A glutamate on a helix of the target, a YlxR domain-containing protein from the Terrabacteria group, sits ringed by heavy-chain side chains of the starting antibody Fv. Beside that helix, a strand and a loop meet the light chain. Every structure and binding outcome here is a computational estimate, and none has been measured.

Target sequence: MMKKIPLRKCVVTGEQFPKQELLRVVKTPTGEIHVDLSGRANGHGAYLKKETSVVKLAQKNKALERAFKMKIEESVYEEILRAVQ

Starting antibody: VH: QVQLVQSGAEVKKPGASVKVSCKAFGYTFTDYYMHWVRQAPGQGLEWVGWINAKKGIARYAQKFQGRVTMTRDTSISTAYMELSRLRSDDTAVYYCAREDEDSPFVLGSWGQGTMVTVSS VL: DIQMTQSPSSVSASVGDRVTIACQASQYVYSAVNWYQQRPGKAPQLLIYKAKTLHSGVPSRFSGSGSGTDFTLTINSLQPEDFATYYCQQFQIASLTFGGGTKLEIK

Predicted structure:
Amino acid sequence: MMKKIPLRKCVVTGEQFPKQELLRVVKTPTGEIHVDLSGRANGHGAYLKKETSVVKLAQKNKALERAFKMKIEESVYEEILRAVQ
Amino acid sequence: QVQLVQSGAEVKKPGASVKVSCKAFGYTFTDYYMHWVRQAPGQGLEWVGWINAKKGIARYAQKFQGRVTMTRDTSISTAYMELSRLRSDDTAVYYCAREDEDSPFVLGSWGQGTMVTVSS
Amino acid sequence: DIQMTQSPSSVSASVGDRVTIACQASQYVYSAVNWYQQRPGKAPQLLIYKAKTLHSGVPSRFSGSGSGTDFTLTINSLQPEDFATYYCQQFQIASLTFGGGTKLEIK
């Protein structure tokens, strides 16, 4: 029996993709924002395509600021850029 | 071969600051992130943060936010970690460690460590 | 933060023995775990990354296994130079954390 792969929306493009194609960024219960490589870290998640161009567009358009309703430091976007390379 | 050479041991009083250096050899310094990890006597390893050597952008563990600054000088292939408002529980060996090329957050090459002692 | 709990805290073994060291994560970390060896008075050295992949130059007597929350480092046919402390480290969240270490003493 094959299980269907869960789909998630990329917060930048608005399109849905298989979860494995997306990078999860999590706001932890303590309010920290981190890349979440497992997809299962505790906290509120936002998903992005694993592409440098999408991450740069997310930064330009403040996609994560809207998703998390807070200011997102440049170092967070740097961490995300490193993770998609 | 990759080599990271750190500055010598420091003895500081509480309330002071310390700046540890880490000079890189055997690779293109700006192509890799540098991490800092510390180890208190008889205890385990504790991550302090990383710096992007090319851009100078750094991120710190929450515990150190507001007390640590990571910088670098690309002209001499050297990373720095400065810790301010020192306390006795900051006594530790401080290591720099280069991130692996193909695996982020994997610490493949380490400096020899710098002992920082904070005492009255 | 994700806590990494190592066991045992120390172990004594003889040259030629097989030794297994355990590491348990407080949250699911898939295979985002590395293992380091620290010989007395020396800096840590990478042994294994992503749970199972041997770092370049590491002897084949070292192996890693596990996924999820439970991970093991195995040393087959223990050698005198393996006397050291071993640390696991998670990178599932980019706020890295290490286990408390396991000191391996050779009889």
């Amino acid at each position: 029996m094959m299980k269907k792969i869960p789909l998630r929306k990329c917060v930048v493009t608005g399109e849905q993709f298989p979860k494995q194609e997306l990078l999860r960024v999590v706001k932890t219960p303590t309010g920290e924002i981190h890349v979440d490589l497992s997809g299962r870290a505790n906290g509120h998640g936002a998903y992005l395509k694993k592409e440098t161009s999408v991450v740069k567009l997310a930064q330009k358009n403040k996609a994560l600021e809207r998703a998390f309703k807070m200011k997102i430091e440049e170092s967070v976007y740097e961490e995300i850029l490193r993770a998609v390379q | 071969q990759v080599q990271l050479v750190q500055s010598g041991a420091e003895v500081k009083k509480p309330g002071a600051s310390v700046k540890v250096s880490c000079k890189a050899f055997g690779y293109t310094f700006t192509d890799y992130y540098m991490h800092w990890v510390r180890q208190a006597p008889g205890q385990g390893l504790e991550w302090v943060g990383w710096i992007n050597a090319k851009k100078g952008i750094a991120r710190y563990a929450q515990k150190f936010q507001g007390r640590v600054t990571m910088t670098r000088d690309t002209s001499i292939s050297t990373a720095y970690m400065e810790l301010s408002r020192l306390r006795s529980d900051d006594t530790a060996v401080y290591y720099c460690a280069r991130e692996d090329e193909d695996s982020p957050f994997v610490l493949g090459s380490w400096g020899q460590g710098t002992m920082v002692t904070v005492s009255s | 933060d994700i806590q990494m709990t190592q066991s045992p805290s120390s172990v004594s073994a003889s040259v030629g023995d097989r030794v297994t060291i355990a590491c348990q994560a407080s949250q699911y970390v898939y295979s985002a775990v590395n293992w380091y060896q620290q010989r007395p008075g020396k800096a840590p050295q990478l042994l294994i990354y992503k749970a199972k992949t041997l770092h370049s130059g590491v002897p084949s007597r070292f192996s890693g296994s596990g996924s999820g929350t439970d991970f093991t480092l195995t040393i087959n046919s223990l050698q005198p130079e393996d006397f050291a402390t071993y640390y696991c480290q998670q990178f599932q969240i980019a706020s890295l954390t290490f286990g408390g270490g396991t000191k391996l003493e050779i009889k």

H: and L: mark the antibody's heavy and light chains, numbered sequentially along each. Target residues, such as that glutamate, Glu78, have no prefix. Each mutant is compared with its parent, the best design so far.

## Histidine at H:52

Does the mutant with histidine in place of H:Asn52 bind less well than the parent? Yes, it is predicted to. In CDR-H2, the asparagine touches Glu78 and hydrogen-bonds to it. With histidine, no reliable binding arrangement emerges, perhaps because the ring fits poorly in this crowded spot.

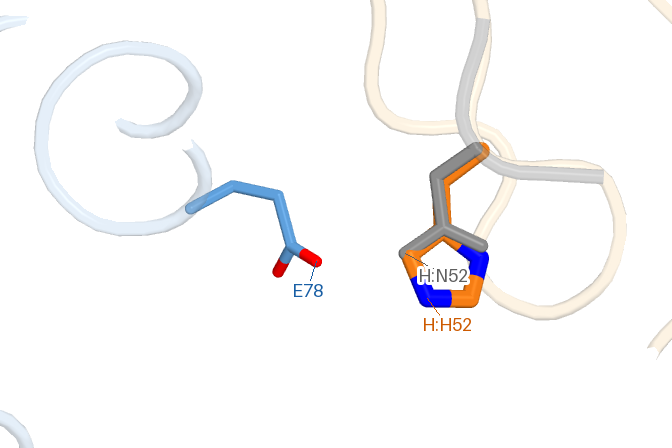
Histidine (orange) in place of H:Asn52 (gray), with the target's Glu78 in blue. In every panel, a dashed line is a polar contact in that particular model; the text counts only contacts that most of the models share.

## Tyrosine at L:93

Is it fair to say that tyrosine in place of L:Ile93 outperforms the parent? No, predicted binding is on par, so isoleucine stays. This CDR-L3 residue rests against His34 and Ala41, whereas tyrosine meets Leu37 and the antibody shifts. H:Trp50 gains contact with Arg82 while H:Arg59 loses its hydrogen bond to Ile33, among other trades that seem to cancel.

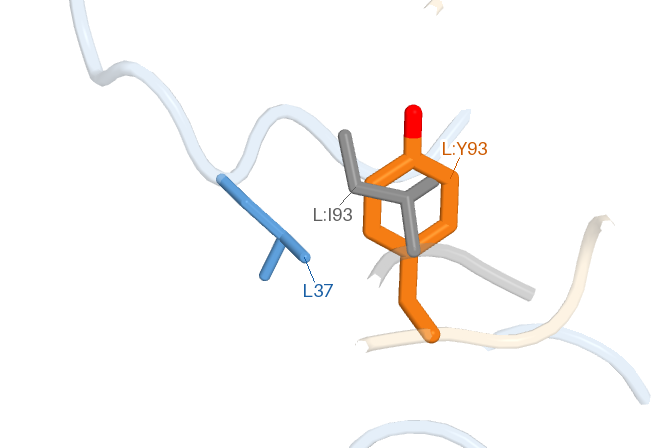
Tyrosine in place of L:Ile93 near Leu37, with the parent laid onto the new pose.

## Valine at H:59

Should we expect valine in place of H:Arg59 to boost binding? No, expect about the same, and the edit is dropped. The CDR-H2 arginine hydrogen-bonds to the Ile33 backbone and forms a salt bridge with Glu79, while valine just touches Ser75. The contacts don't explain why that sacrifice costs so little.

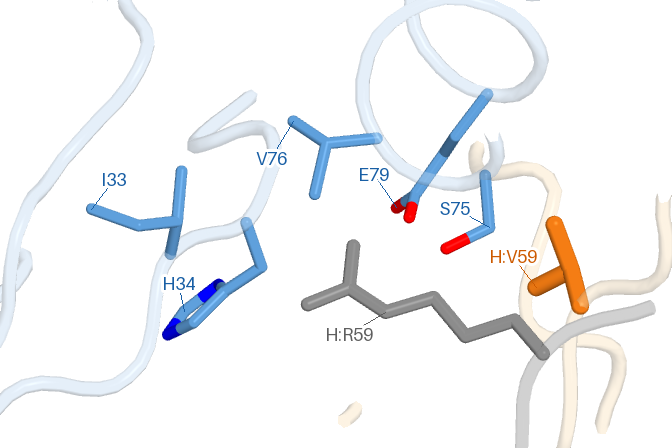
Valine in place of H:Arg59, with Ile33, His34, Ser75 and Glu79.

## Arginine at H:57

Does arginine in place of H:Ile57 leave binding intact? No, it impairs predicted binding. The CDR-H2 isoleucine lies against Glu74, Ser75 and Glu78. A positive charge looks attractive there, yet the mutant has no dependable fit, suggesting that compact packing matters more than charge at this position.

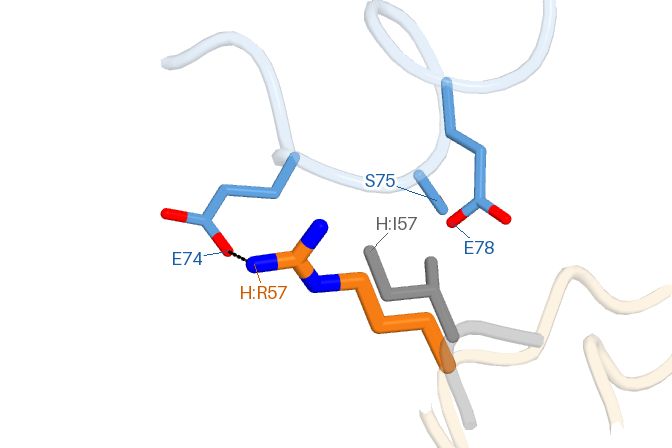
Arginine in place of H:Ile57, beside Glu74, Ser75 and Glu78.

## Leucine at L:32

Would leucine in place of L:Ala32 hurt how the antibody sticks? No, it is predicted to help, and this mutant becomes the parent. The CDR-L1 alanine makes no consistent contact, but leucine reaches Leu37 and Ser38, while L:Gln92 trades packing against Leu37 for Ala41. The longer hydrophobic side chain probably fills unused space beside the target's loop.

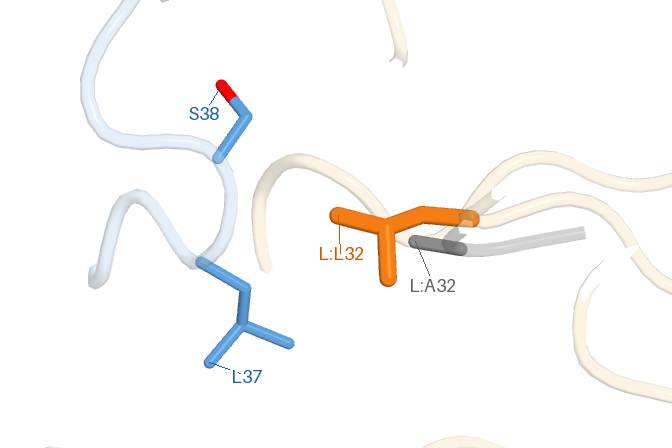
Leucine in place of L:Ala32, with Leu37 and Ser38.

## Arginine at H:33

Does the mutant with arginine in place of H:Tyr33 bind less well? Yes, far less well in the prediction. The CDR-H1 tyrosine hydrogen-bonds to Glu78 and lies against both it and Arg82. The mutant cannot be placed with confidence, plausibly because it loses the ring and brings a positive charge near Arg82.

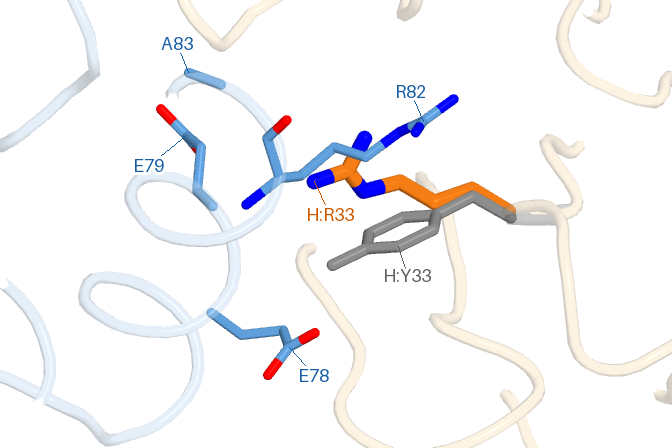
Arginine in place of H:Tyr33, laid onto the parent's pose, with Glu78, Glu79, Arg82 and Ala83.

## Histidine at H:57

Is it true that histidine in place of H:Ile57 outperforms the parent? No, it is predicted to underperform badly. Isoleucine's packing along Glu74, Ser75 and Glu78 gives way to an uncertain complex. With two polar replacements faring poorly, this patch appears to prefer an aliphatic side chain.

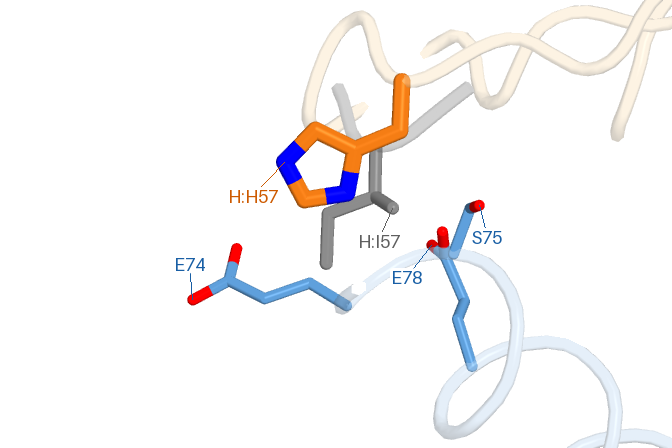
Histidine in place of H:Ile57, beside Glu74, Ser75 and Glu78.

## Aspartate at L:92

Should we expect aspartate in place of L:Gln92 to boost binding? No, expect a steep decline. The CDR-L3 glutamine hydrogen-bonds to Ser38 and pairs backbone to backbone with Leu37. The mutant yields no trustworthy arrangement. Aspartate's charged side chain cannot donate hydrogen bonds, and nearby Asp36 may repel it.

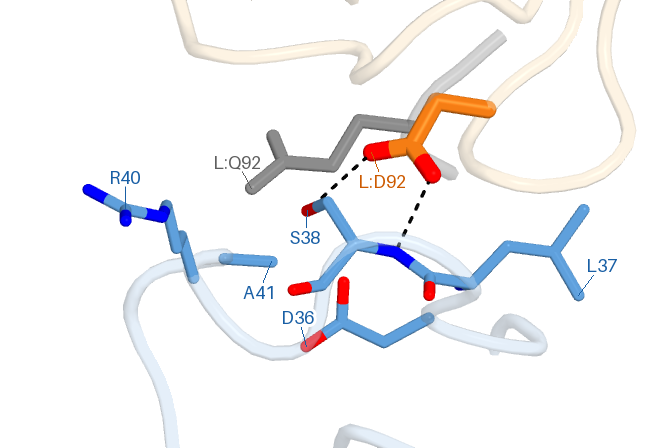
Aspartate in place of L:Gln92, with Asp36, Leu37, Ser38, Arg40 and Ala41.

## Tyrosine at H:105

Does tyrosine in place of H:Phe105 leave binding intact? Yes, and predicted binding improves greatly, making this the new parent. In CDR-H3, phenylalanine touches Leu37, whereas tyrosine lies against Arg82, a polar neighbor that may suit its hydroxyl. A few packing contacts disappear elsewhere, but L:Gln92 gains hydrogen bonds to Asp36 and the backbones of Leu37 and Ser38. Part of the benefit may therefore be indirect.

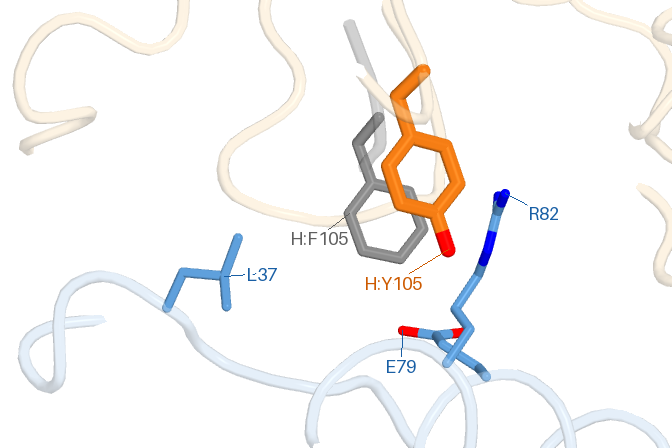
Tyrosine in place of H:Phe105, with Leu37, Glu79 and Arg82.

## Isoleucine at H:59

Would isoleucine in place of H:Arg59 hurt binding? Yes, it is predicted to hurt severely, leaving no convincing complex. Arginine now hydrogen-bonds to His34 as well as the Ile33 backbone, and still pairs with Glu79. Isoleucine's side chain can do none of this. Since valine is tolerated in the starting design, either this network has grown in importance or isoleucine's shape fits worse.

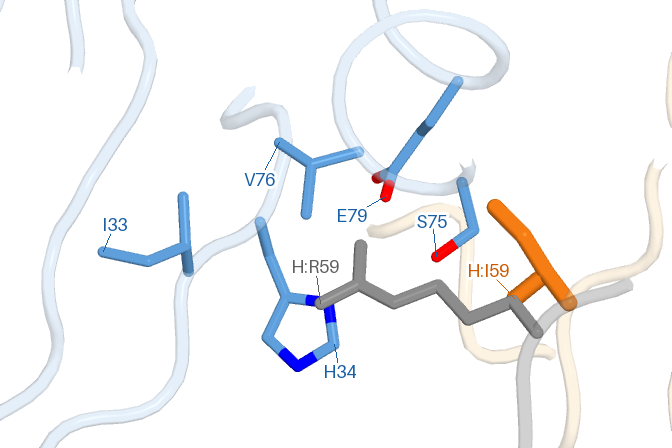
Isoleucine in place of H:Arg59, with Ile33, His34, Ser75 and Glu79.

## Valine at L:93

Does the mutant with valine in place of L:Ile93 bind less well? Yes, its computed binding is far worse. Isoleucine touches His34 and Asp36 in this parent, and valine keeps only His34. Hydrogen bonds from L:Gln27 to the Asn42 backbone and from L:Gln92 to the Leu37 backbone also vanish. Given the earlier tolerance of tyrosine, this position may need a minimum reach.

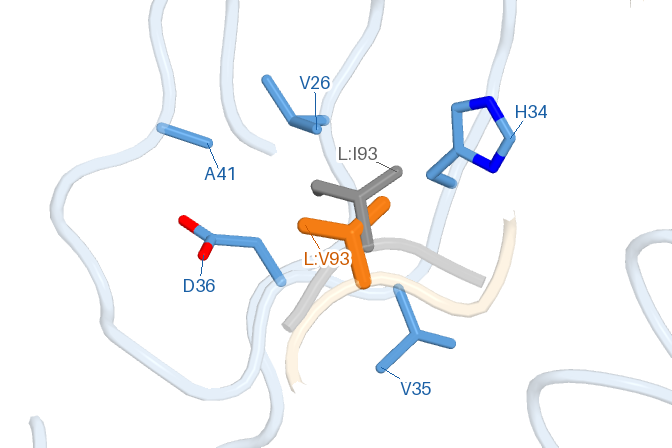
Valine in place of L:Ile93, with Val26, His34, Val35, Asp36 and Ala41.

## Asparagine at L:92

Is it fair to say that asparagine in place of L:Gln92 outperforms the parent? Yes, it is predicted to, and the edit is kept. Asparagine retains the hydrogen bonds to Asp36, Leu37 and Ser38, and trades packing against Leu37 for a backbone-to-backbone bond. The L:Tyr28 backbone also gains a bond to Ser38. Asparagine is about the size of aspartate, so the neutral amide probably makes the difference, although those mutants have different parents.

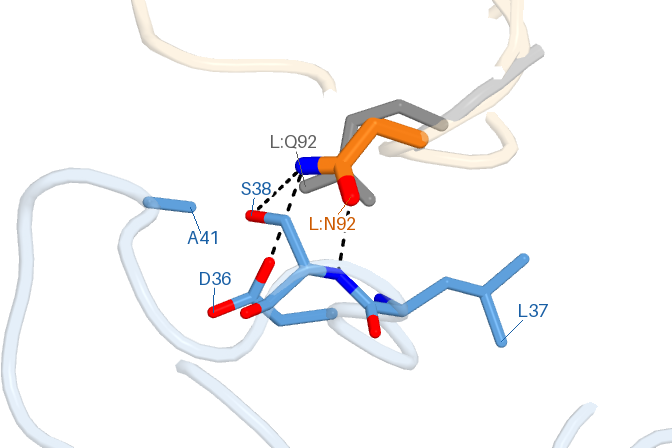
Asparagine in place of L:Gln92, with Asp36, Leu37, Ser38 and Ala41.

## Glycine at L:30

Should we expect glycine in place of L:Tyr30 to boost binding? Yes, a boost is predicted, and this mutant becomes the parent. The CDR-L1 tyrosine rests on Ser38, which glycine only grazes. The new L:Tyr28 bond is lost, along with a bond from L:Asn92 to Leu37 and H:Tyr105's packing against Arg82. These losses don't explain the gain, though glycine might let the antibody's loop relax.

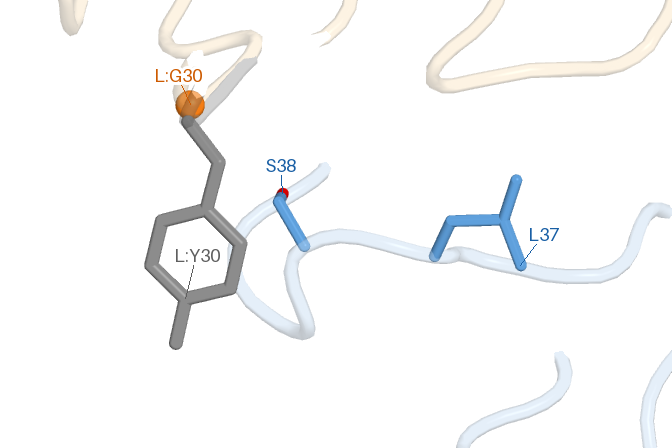
Glycine in place of L:Tyr30, near Leu37 and Ser38.

## Isoleucine at H:52

Does isoleucine in place of H:Asn52 leave binding intact? Yes, predicted binding is essentially untouched, and the parent stays. Packing replaces the hydrogen bond to Glu78. H:Tyr33 loses its own bond to Glu78, while H:Tyr105 gains one to Arg82. Asparagine's bond thus seems dispensable, which points to shape as histidine's problem.

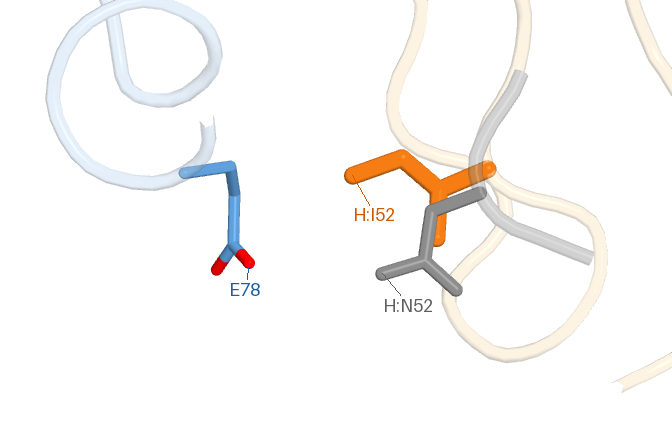
Isoleucine in place of H:Asn52, beside Glu78.

## Tryptophan at H:105

Would tryptophan in place of H:Tyr105 hurt how the antibody sticks? No, the prediction shows no real effect, so tyrosine remains. By now tyrosine only brushes Glu79 and Arg82, whereas tryptophan presses against Leu37, Arg82 and Ala83. The extra contact brings no evident advantage.

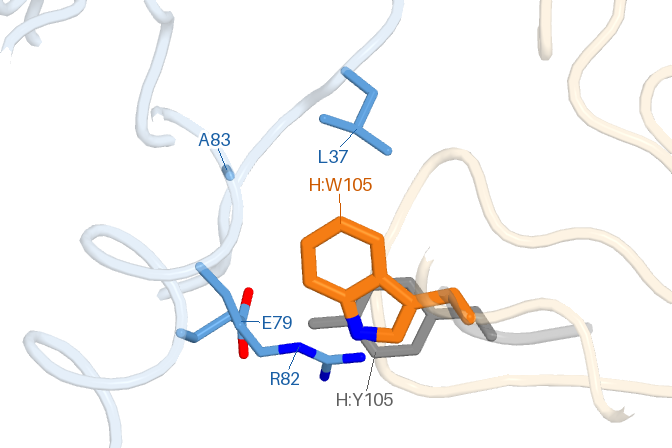
Tryptophan in place of H:Tyr105, with Leu37, Glu79, Arg82 and Ala83.

## What this target wants

The best design carries L:Leu32, H:Tyr105, L:Asn92 and L:Gly30. It has a confidently modelled interface and is predicted to bind far better than the start.

Final sequence: VH: QVQLVQSGAEVKKPGASVKVSCKAFGYTFTDYYMHWVRQAPGQGLEWVGWINAKKGIARYAQKFQGRVTMTRDTSISTAYMELSRLRSDDTAVYYCAREDEDSPYVLGSWGQGTMVTVSS VL: DIQMTQSPSSVSASVGDRVTIACQASQYVGSLVNWYQQRPGKAPQLLIYKAKTLHSGVPSRFSGSGSGTDFTLTINSLQPEDFATYYCQQFNIASLTFGGGTKLEIK

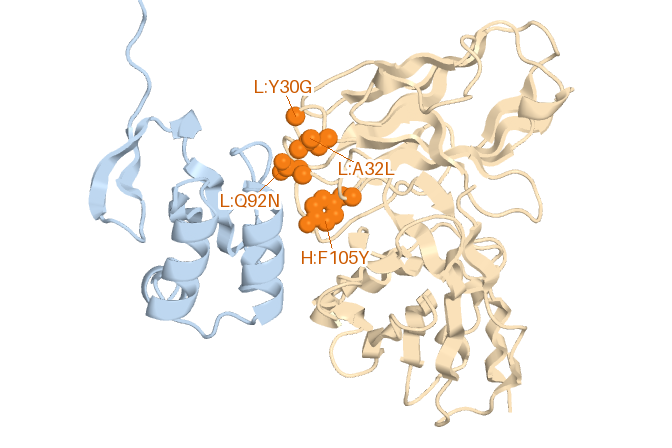
The final complex, with the target pale blue, the antibody pale orange and the changed side chains as orange spheres.

Along the helix, the predictions favor H:Tyr33 spanning Glu78 and Arg82, an aliphatic H:Ile57, and H:Arg59 linking Glu79 to the strand. Salt bridges from H:Lys55 to Glu78 and H:Glu99 to Arg82 persist but are untested. At H:105, tyrosine beats phenylalanine, and tryptophan does about as well as tyrosine.

At the target's loop, they favor leucine at L:32 against Leu37, a short neutral amide at L:92 for Asp36 and Ser38, isoleucine's reach at L:93, and glycine over tyrosine at L:30.

They argue against aspartate at L:92, valine at L:93, isoleucine at H:59, and histidine at H:52 or H:57. Despite the helix's glutamates, they also disfavor arginine at H:33 or H:57, where close packing seems to be worth more than added positive charge.